# Supplementary Note: Sequence Changes in a Nanobody Modelled Against a Bacterial YCII-Related Domain-Containing Protein

The target is a YCII-related domain-containing protein from bacteria, and the binder is a nanobody; residues are numbered sequentially along each chain as shown.

Target sequence: MILYSAYFKTVNKALDEEIRQAHLDYIYKLMDDGVIVAKGPFTDHSGGLIIYKASDFEEASGYVMQDPVCLHGSRTVEIKEWKSSLEV

Starting nanobody sequence: EVQLVESGGGVVQPGGSLRLSCAASGSISNPFRMAWYRQAPGKQRELVALIDRGGNTKSADSVKGRFTISRVNAKDTVYLQMNSLRPEDTALYYCYMVLISRQELYQYWGQGTLVTVSS

Folding the sequences together gives this model.
Amino acid sequence: MILYSAYFKTVNKALDEEIRQAHLDYIYKLMDDGVIVAKGPFTDHSGGLIIYKASDFEEASGYVMQDPVCLHGSRTVEIKEWKSSLEV
Amino acid sequence: EVQLVESGGGVVQPGGSLRLSCAASGSISNPFRMAWYRQAPGKQRELVALIDRGGNTKSADSVKGRFTISRVNAKDTVYLQMNSLRPEDTALYYCYMVLISRQELYQYWGQGTLVTVSS
């Protein structure tokens, strides 16, 4: 199915730590809504990957860009439409 | 090749008002997000206010009730009305826009306009 990957890179670690709980609250809300289907930090602590269900790139970008880490700029993000073998 | 141009900065006394404006010099149609950020000397750049395509807004707690962001419908022009200005509002104010086109997300920053609130 079509999914959307968001590749996050942390560029302000102090700010990222300050807003971490707000970020987690947002992520868990989207997981509860069935919007986020997978998430996790990279093991090198450089950032993380989150996978979204969305109808199109604009809707996915809306979910991504409302994350506190994007609103406050503690991370940069790259979004890709992904033809996944997953069915969720 | 897209450049954002801010205007409306200046020197004002505490309690005064300023209106910032920002427009793109290139072909931008209906930005996904427009925002104002500010950076005081020795501080990190911080979000002041944002507005999306639907007109929904979000503002920093430090400016709520004093600053209002607005946009012209389906245009690349954004305003920041700043009222009840305080010395701590002194900063370089940056315009920021996000465009979504052909499965790409583009971000544009202005050069900034200086706001000085003299005490």

Nothing here was measured in a laboratory: the structures are computed, and each effect is judged from how well a structure prediction model rates the interface.

1. The first step makes two swaps in CDR3 of the starting design, Ile100→Met and Glu104→Tyr. The modelled interaction gets weaker, and the starting design remains the current lead. Ile100 sits against the target's Phe57, Glu58 and Ser61; Met100 keeps the first two but loses Ser61. Tyr104 only grazes Phe57, Glu78 and Lys80, while the unchanged Gln103 loses its packing on Phe57 and Glu81. The larger Tyr104 may disturb its neighbour, but the two swaps cannot be separated.

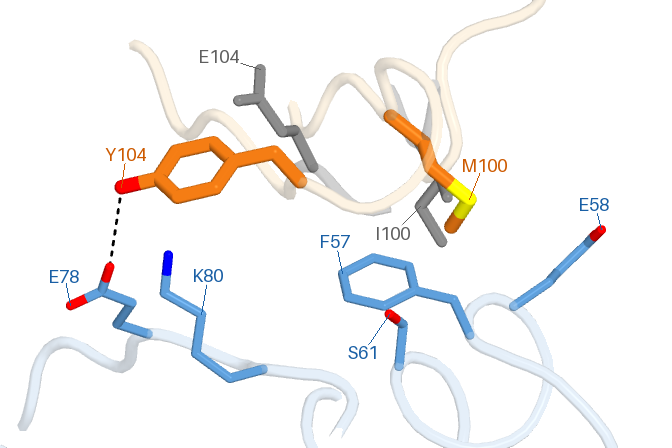
Close-up of Ile100→Met and Glu104→Tyr, with the old side chains gray, the new ones orange and target residues Phe57, Glu58, Ser61, Glu78 and Lys80 blue. In every panel, a dashed line is a polar contact in that particular model; a bond that most other predictions lack is treated as absent in the text.

2. This step pairs Arg33→Leu in CDR1 with Leu105→Arg in CDR3. The modelled interaction gets much weaker, and the current lead stands. In the lead, the Arg33 side chain hydrogen-bonds to the backbone of the target's Met65 and also packs against that residue, as does Leu105. The model cannot place the variant with confidence, so its new contacts are unknown. A likely contributor is the charge that Arg105 brings to a spot where Leu105 met a hydrophobic residue.

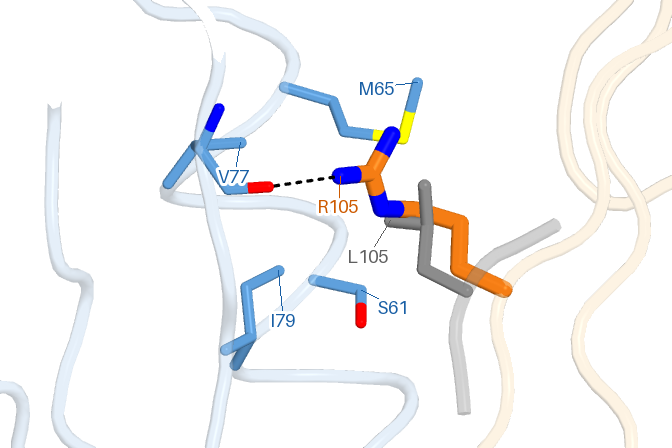
Close-up of Leu105→Arg, with target residues Ser61, Met65, Val77 and Ile79.

3. Three swaps are combined: Phe32→Leu in CDR1, Asp52→Asn in CDR2 and Gln103→Leu in CDR3. The modelled interaction is essentially unchanged, so none is carried forward. Phe32 covers Glu58, Ser61, Gly62 and Met65 of the target, whereas Leu32 touches only Ser61. Residue 52 has no steady target contact either way. Leu103 still packs on Phe57 and Glu81 but gives up the hydrogen bond to Glu81, and Leu105 gains Ile79. These losses and gains may roughly offset each other.

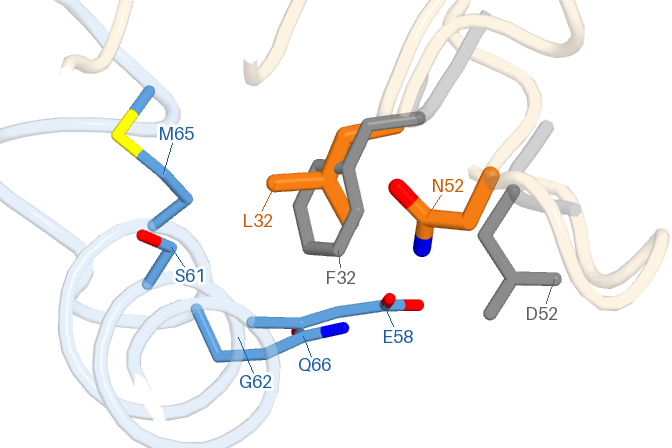
Close-up of Phe32→Leu and Asp52→Asn, with target residues Glu58, Ser61, Gly62, Met65 and Gln66.

4. Next come Leu50→Thr and Arg53→Leu in CDR2, with Glu104→His in CDR3. The modelled interaction becomes far weaker, and the lead is kept. Arg53 forms a salt bridge with the target's Glu58; Leu53 has no steady target contact. Residues 50 and 104 make only marginal contacts before and after, with Leu71 and Phe57 respectively. Phe32 also loses Glu58, and Gln103 loses its packing on Glu81. Removing the positive charge opposite Glu58 probably hurts, though the other swaps may contribute.

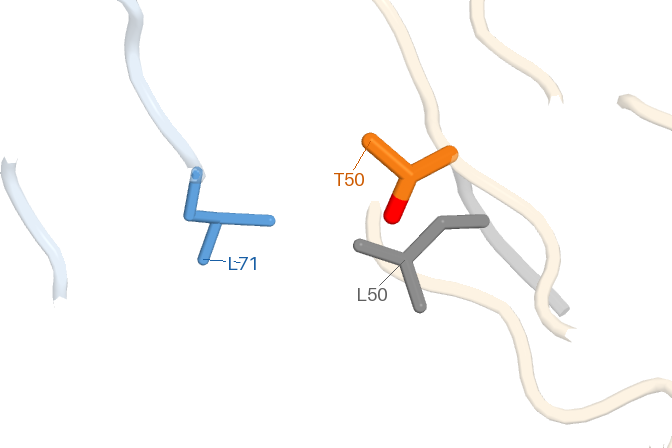
Close-up of Leu50→Thr, with target residue Leu71.

5. Two neighbouring CDR1 residues change together, Phe32→Thr and Arg33→Ser. The modelled interaction weakens greatly, leaving the lead as it was. Phe32 had covered Glu58, Ser61, Gly62 and Met65, while Arg33 had both packed on Met65 and hydrogen-bonded to its backbone. No reliable placement is predicted for the variant. Both replacements are small and polar, so they probably offer too little hydrophobic surface to this part of the target.

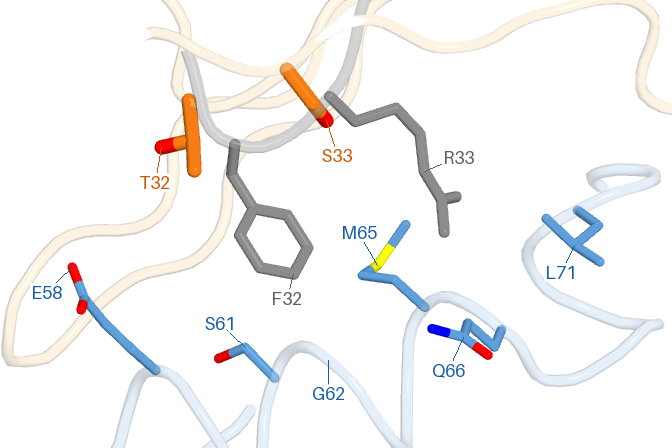
Close-up of Phe32→Thr and Arg33→Ser, with target residues Glu58, Ser61, Gly62, Met65, Gln66 and Leu71.

6. The same two positions change again, as Phe32→His and Arg33→Trp, alongside Gln103→Glu in CDR3. Again the modelled interaction is much weaker, and the lead does not change. The model gives no trustworthy position for the variant, so what His32, Trp33 and Glu103 would touch is unknown. In the lead, Gln103 packs on Phe57 and Glu81 and hydrogen-bonds to Glu81. Glu103 would bring a negative charge towards the negative Glu81, a plausible source of repulsion, but its share of the drop cannot be isolated.

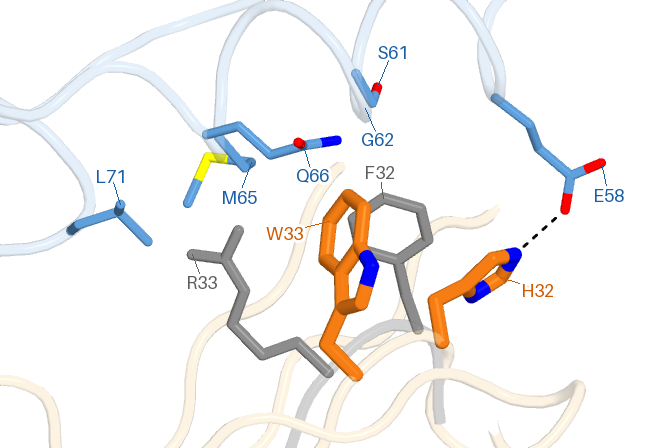
Close-up of Arg33→Trp and Phe32→His, with target residues Glu58, Ser61, Gly62, Met65, Gln66 and Leu71.

7. Here Arg33→Met in CDR1 joins Gln103→Leu and Tyr106→Phe in CDR3. The modelled interaction gets stronger, and all three swaps enter the current lead. Met33 still packs on the target's Met65 without the hydrogen bond Arg33 made. Leu103 keeps Phe57 and Glu81, again without a hydrogen bond, and Leu105 gains Phe57. Residue 106 has no steady target contact in either form. Better hydrophobic matching may outweigh the lost polar contacts, although no single swap can take the credit.

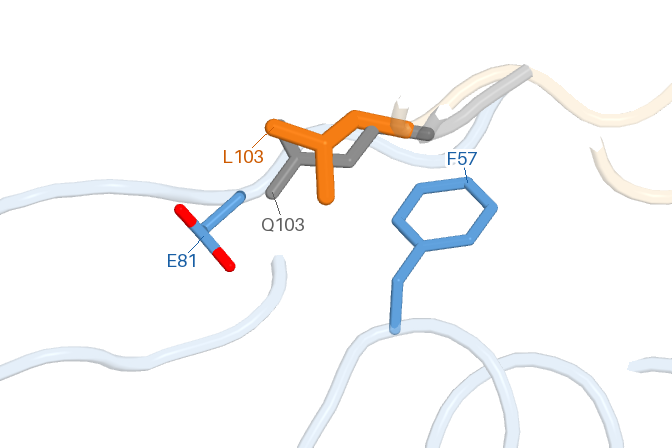
Close-up of Gln103→Leu, with target residues Phe57 and Glu81.

8. From this new lead, the step tries Lys58→Ile in CDR2 with Glu104→Gln and Leu105→Val in CDR3. The modelled interaction weakens, so the lead is retained. Lys58 had only a marginal contact with Leu71, which Ile58 lacks; Gln104 still just grazes Phe57, and Val105 keeps Phe57 and Met65. Elsewhere, Phe32 trades Glu58 and Ser61 for Gln66, and Leu103 loses Phe57, while Met33 gains Leu71 and Ile100 gains Ser61. This mixed reshuffling does not clearly explain the result.

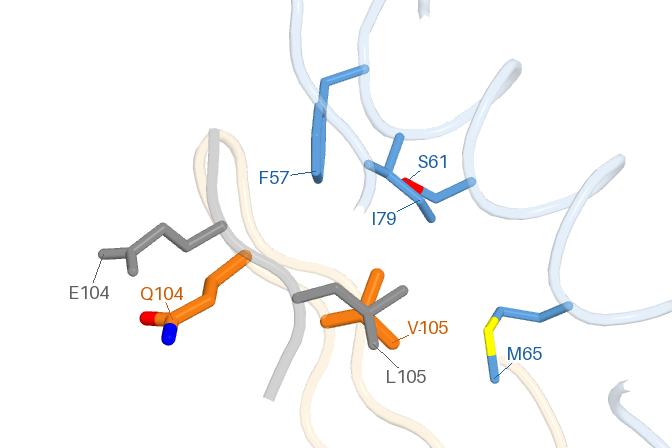
Close-up of Leu105→Val and Glu104→Gln, with target residues Phe57, Ser61, Met65 and Ile79.

9. Three CDR3 swaps follow: Val98→Ile, Leu103→Pro and Gln107→Phe. The modelled interaction is far weaker, and the lead stays put. Leu103 had packed on Phe57 and Glu81; Val98 had lightly touched Met65, and Gln107 had done the same with Met65 and Val77. The variant has no dependable predicted placement. Pro103 restricts the backbone and may disturb the loop, but the bulkier Phe107 could also be responsible.

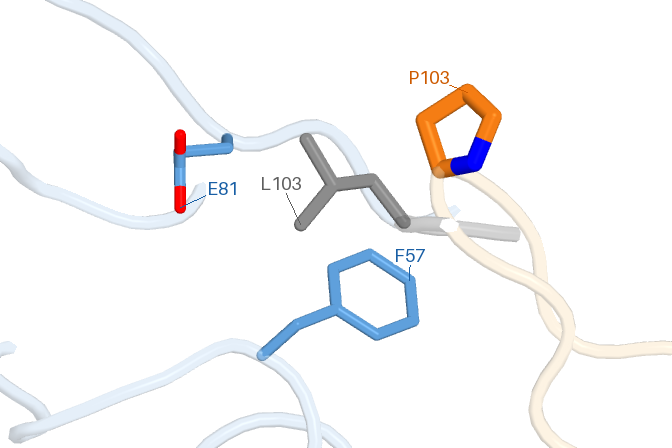
Close-up of Leu103→Pro, the variant laid onto the earlier design's pose, with target residues Phe57 and Glu81.

10. Phe32→Leu in CDR1 returns, now with Leu50→Val in CDR2. The modelled interaction gets stronger, and both swaps join the lead. Leu32 keeps Ser61 and Gly62 but drops Glu58. Val50 packs on Leu71, which Leu50 barely reached. Around them, Leu47 gains His72, Arg53 packs on Glu58 and Val98 packs on Met65, while Ile100 loses Glu58. The smaller side chains may let the surrounding residues settle more closely.

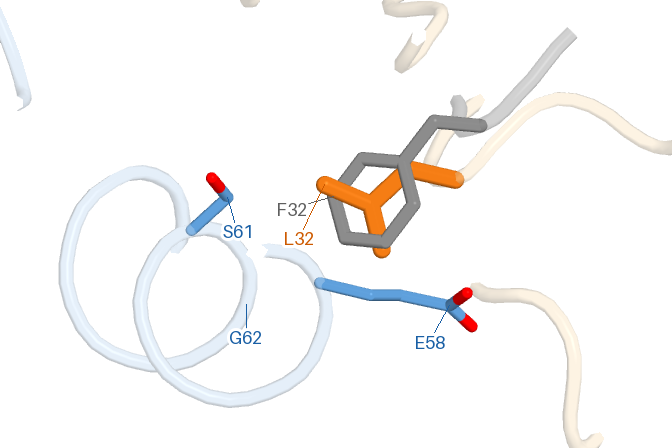
Close-up of Phe32→Leu, with target residues Glu58, Ser61 and Gly62.

11. This step reverses two earlier changes, Val50→Leu in CDR2 and Leu103→Gln in CDR3. The modelled interaction gets much weaker; the lead keeps Val50 and Leu103. Leu50 still packs on Leu71, and Gln103 still packs on Phe57 and Glu81 while regaining the hydrogen bond to Glu81. Lys58 even gains a hydrogen bond to Gln66, but Leu47 loses His72. Added hydrogen bonds evidently do not guarantee a better prediction here, and the contacts alone do not account for so large a drop.

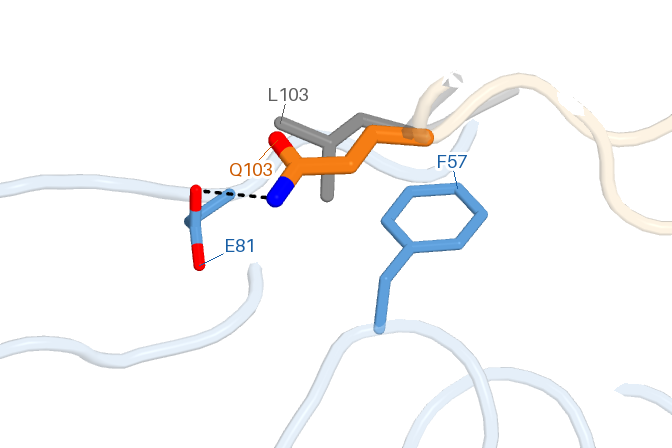
Close-up of Leu103→Gln, with target residues Phe57 and Glu81.

12. Leu32→Pro in CDR1 is combined with Leu105→Glu in CDR3. The modelled interaction weakens severely, and neither swap is kept. Leu32 had packed on Ser61 and Gly62, and Leu105 on Met65; the variant cannot be placed confidently. Glu105 puts a charge where a hydrophobic side chain had met Met65, a probable mismatch, though Pro32 may matter as well.

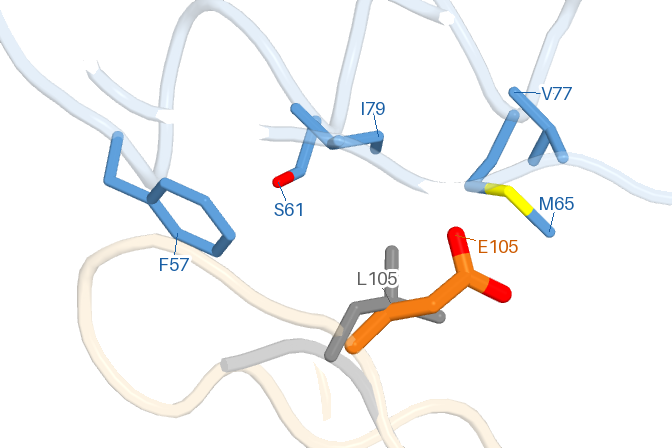
Close-up of Leu105→Glu, the variant laid onto the earlier design's pose, with target residues Phe57, Ser61, Met65, Val77 and Ile79.

13. Two aromatic swaps in CDR3 come next, Tyr96→Phe and Leu105→Phe. The modelled interaction is far weaker, so the lead is unaltered. Phe96 now packs on Met65, which Tyr96 scarcely touched, but Phe105 leaves Met65 for Phe57 and Ile79. Leu32 loses Gly62, and Arg53 no longer packs on Glu58. The bulk of Phe105 may push the surroundings out of place, even though the side chain itself is hydrophobic.

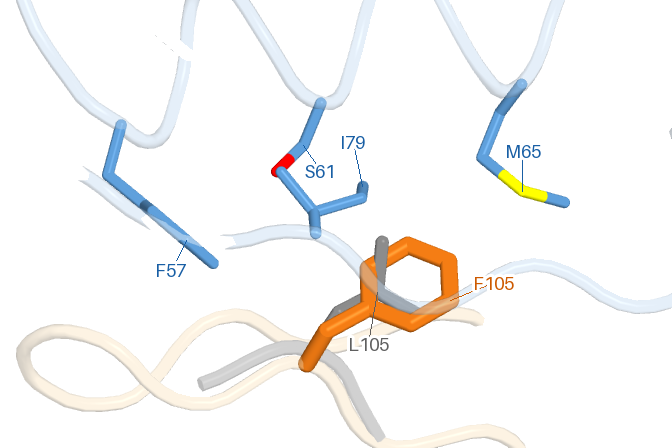
Close-up of Leu105→Phe, with target residues Phe57, Ser61, Met65 and Ile79.

14. Arg53→Ser in CDR2 is tried with Ile100→Pro and Leu103→His in CDR3. The modelled interaction becomes much weaker, and the lead survives intact. Arg53 had packed on Glu58 and formed a salt bridge with it; Ser53 has no steady target contact. Pro100 keeps Phe57 and adds Glu58, whereas His103 only skims Phe57 and Glu81. Loss of the charge pairing with Glu58 is a likely factor, alongside the poorer contact at 103.

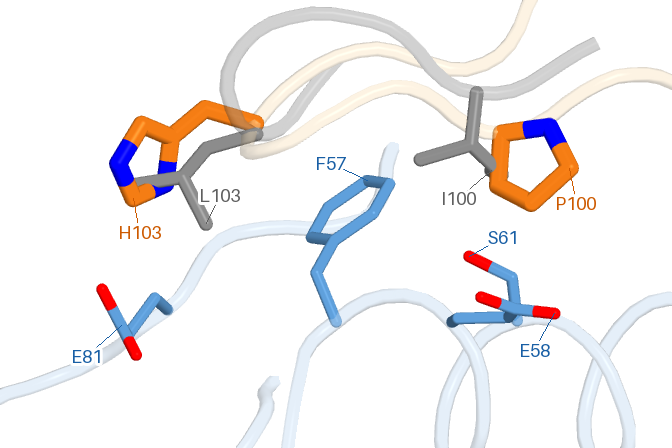
Close-up of Ile100→Pro and Leu103→His, with target residues Phe57, Glu58, Ser61 and Glu81.

15. The next pair is Arg53→Lys in CDR2 and Ile100→Val in CDR3. The modelled interaction gets stronger, and both swaps are carried forward. Lys53 preserves the packing and the salt bridge with Glu58, as expected from its positive charge. Val100 holds Phe57 and also reaches Glu58. The two swaps arrive together, so their shares of the gain remain unknown.

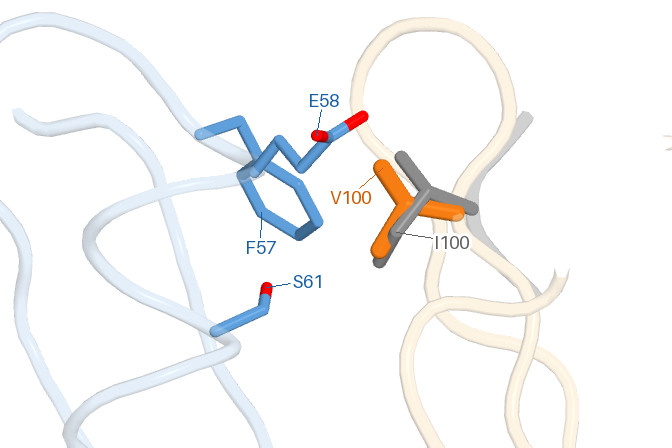
Close-up of Ile100→Val, with target residues Phe57, Glu58 and Ser61.

16. Lys53→Arg restores the earlier CDR2 residue while Val100→Leu enlarges the CDR3 one. The modelled interaction gets much weaker, and the lead holds. Arg53 retains both its packing and its salt bridge with Glu58, and Leu100 still packs on Phe57 and Glu58. The one recorded loss is Val98 against Met65. Extra bulk at 100 might disturb that neighbour, but the contacts explain little of the drop.

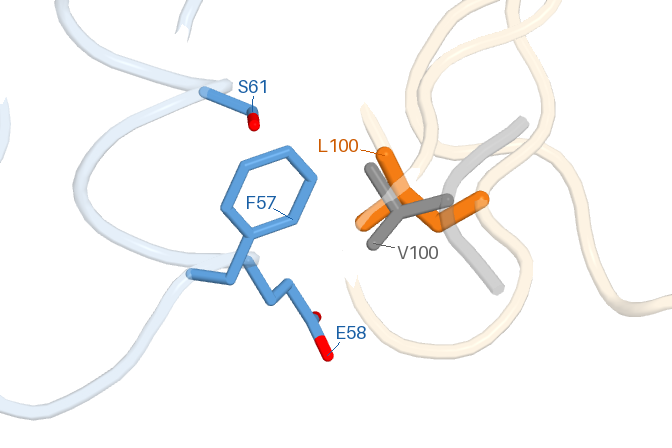
Close-up of Val100→Leu, with target residues Phe57, Glu58 and Ser61.

17. Both swaps here lie in CDR2, Val50→Leu and Lys53→Arg. The modelled interaction weakens, and the lead remains unchanged. Leu50 still packs on Leu71, and Arg53 keeps its packing and salt bridge with Glu58. Tyr37 gains packing on Leu71, but Leu47 loses His72, as it did when Leu50 was restored before. The larger Leu50 may crowd this edge of the interface, though Arg53 could also contribute.

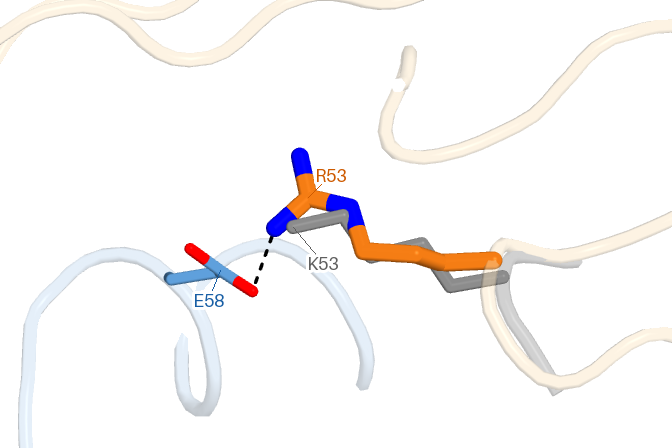
Close-up of Lys53→Arg, with target residue Glu58.

The overall best design is therefore the lead from step 15, with a modelled interaction much stronger than that of the starting nanobody. It carries Phe32→Leu, Arg33→Met, Leu50→Val, Arg53→Lys, Ile100→Val, Gln103→Leu and Tyr106→Phe.

Final nanobody sequence: EVQLVESGGGVVQPGGSLRLSCAASGSISNPLMMAWYRQAPGKQRELVAVIDKGGNTKSADSVKGRFTISRVNAKDTVYLQMNSLRPEDTALYYCYMVLVSRLELFQYWGQGTLVTVSS

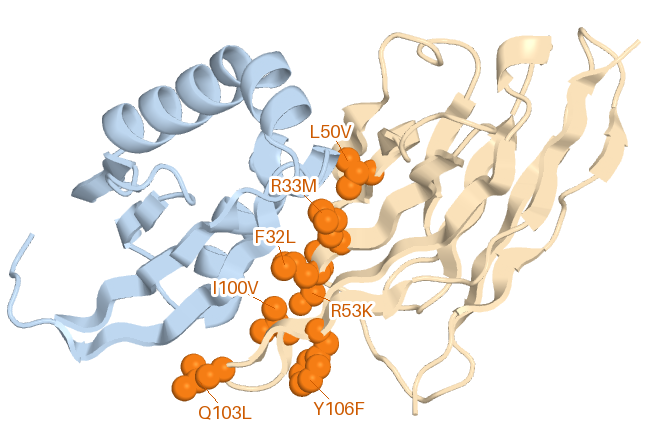
The whole final complex, with the target pale blue, the binder pale orange and the side chains that differ from the start shown as orange spheres.

**What this target wants from a binder**

The predictions favor a mostly hydrophobic binding surface with one well-placed positive charge. At the centre, Met33, Val98 and Leu105 meet the target's Met65. Every replacement tried at 105 (Arg, Val, Glu or Phe) accompanies a weaker prediction, so Leu is the safest choice, with charge there looking especially risky. Met is the only replacement at 33 found in an improved design; Leu, Ser and Trp all appear in failed combinations, so hydrophobicity alone may not suffice.

Leu32 suits Ser61 and Gly62, while Thr, His and Pro at 32 occur only in much weaker designs. Val50 faces Leu71, and both returns to Leu50 coincide with a weaker prediction and the loss of Leu47's contact with His72. Position 53 needs a positive charge for Glu58: uncharged Leu and Ser lose the contact, and Lys appears in the best design, although its advantage over Arg is never isolated.

In CDR3, a compact Val100 against Phe57 and Glu58 is favored over Met, Pro or Leu, and Leu103 is favored against Phe57 and Glu81, with Glu, Pro and His best avoided. Gln103 can hydrogen-bond to Glu81, yet that bond brings no evident advantage. Tyr37 and Gln44, which hydrogen-bond to the Leu71 backbone and to Asn12, are never varied; keeping them is prudent but untested. Because every step combines swaps, these preferences are best treated as hypotheses to test one residue at a time.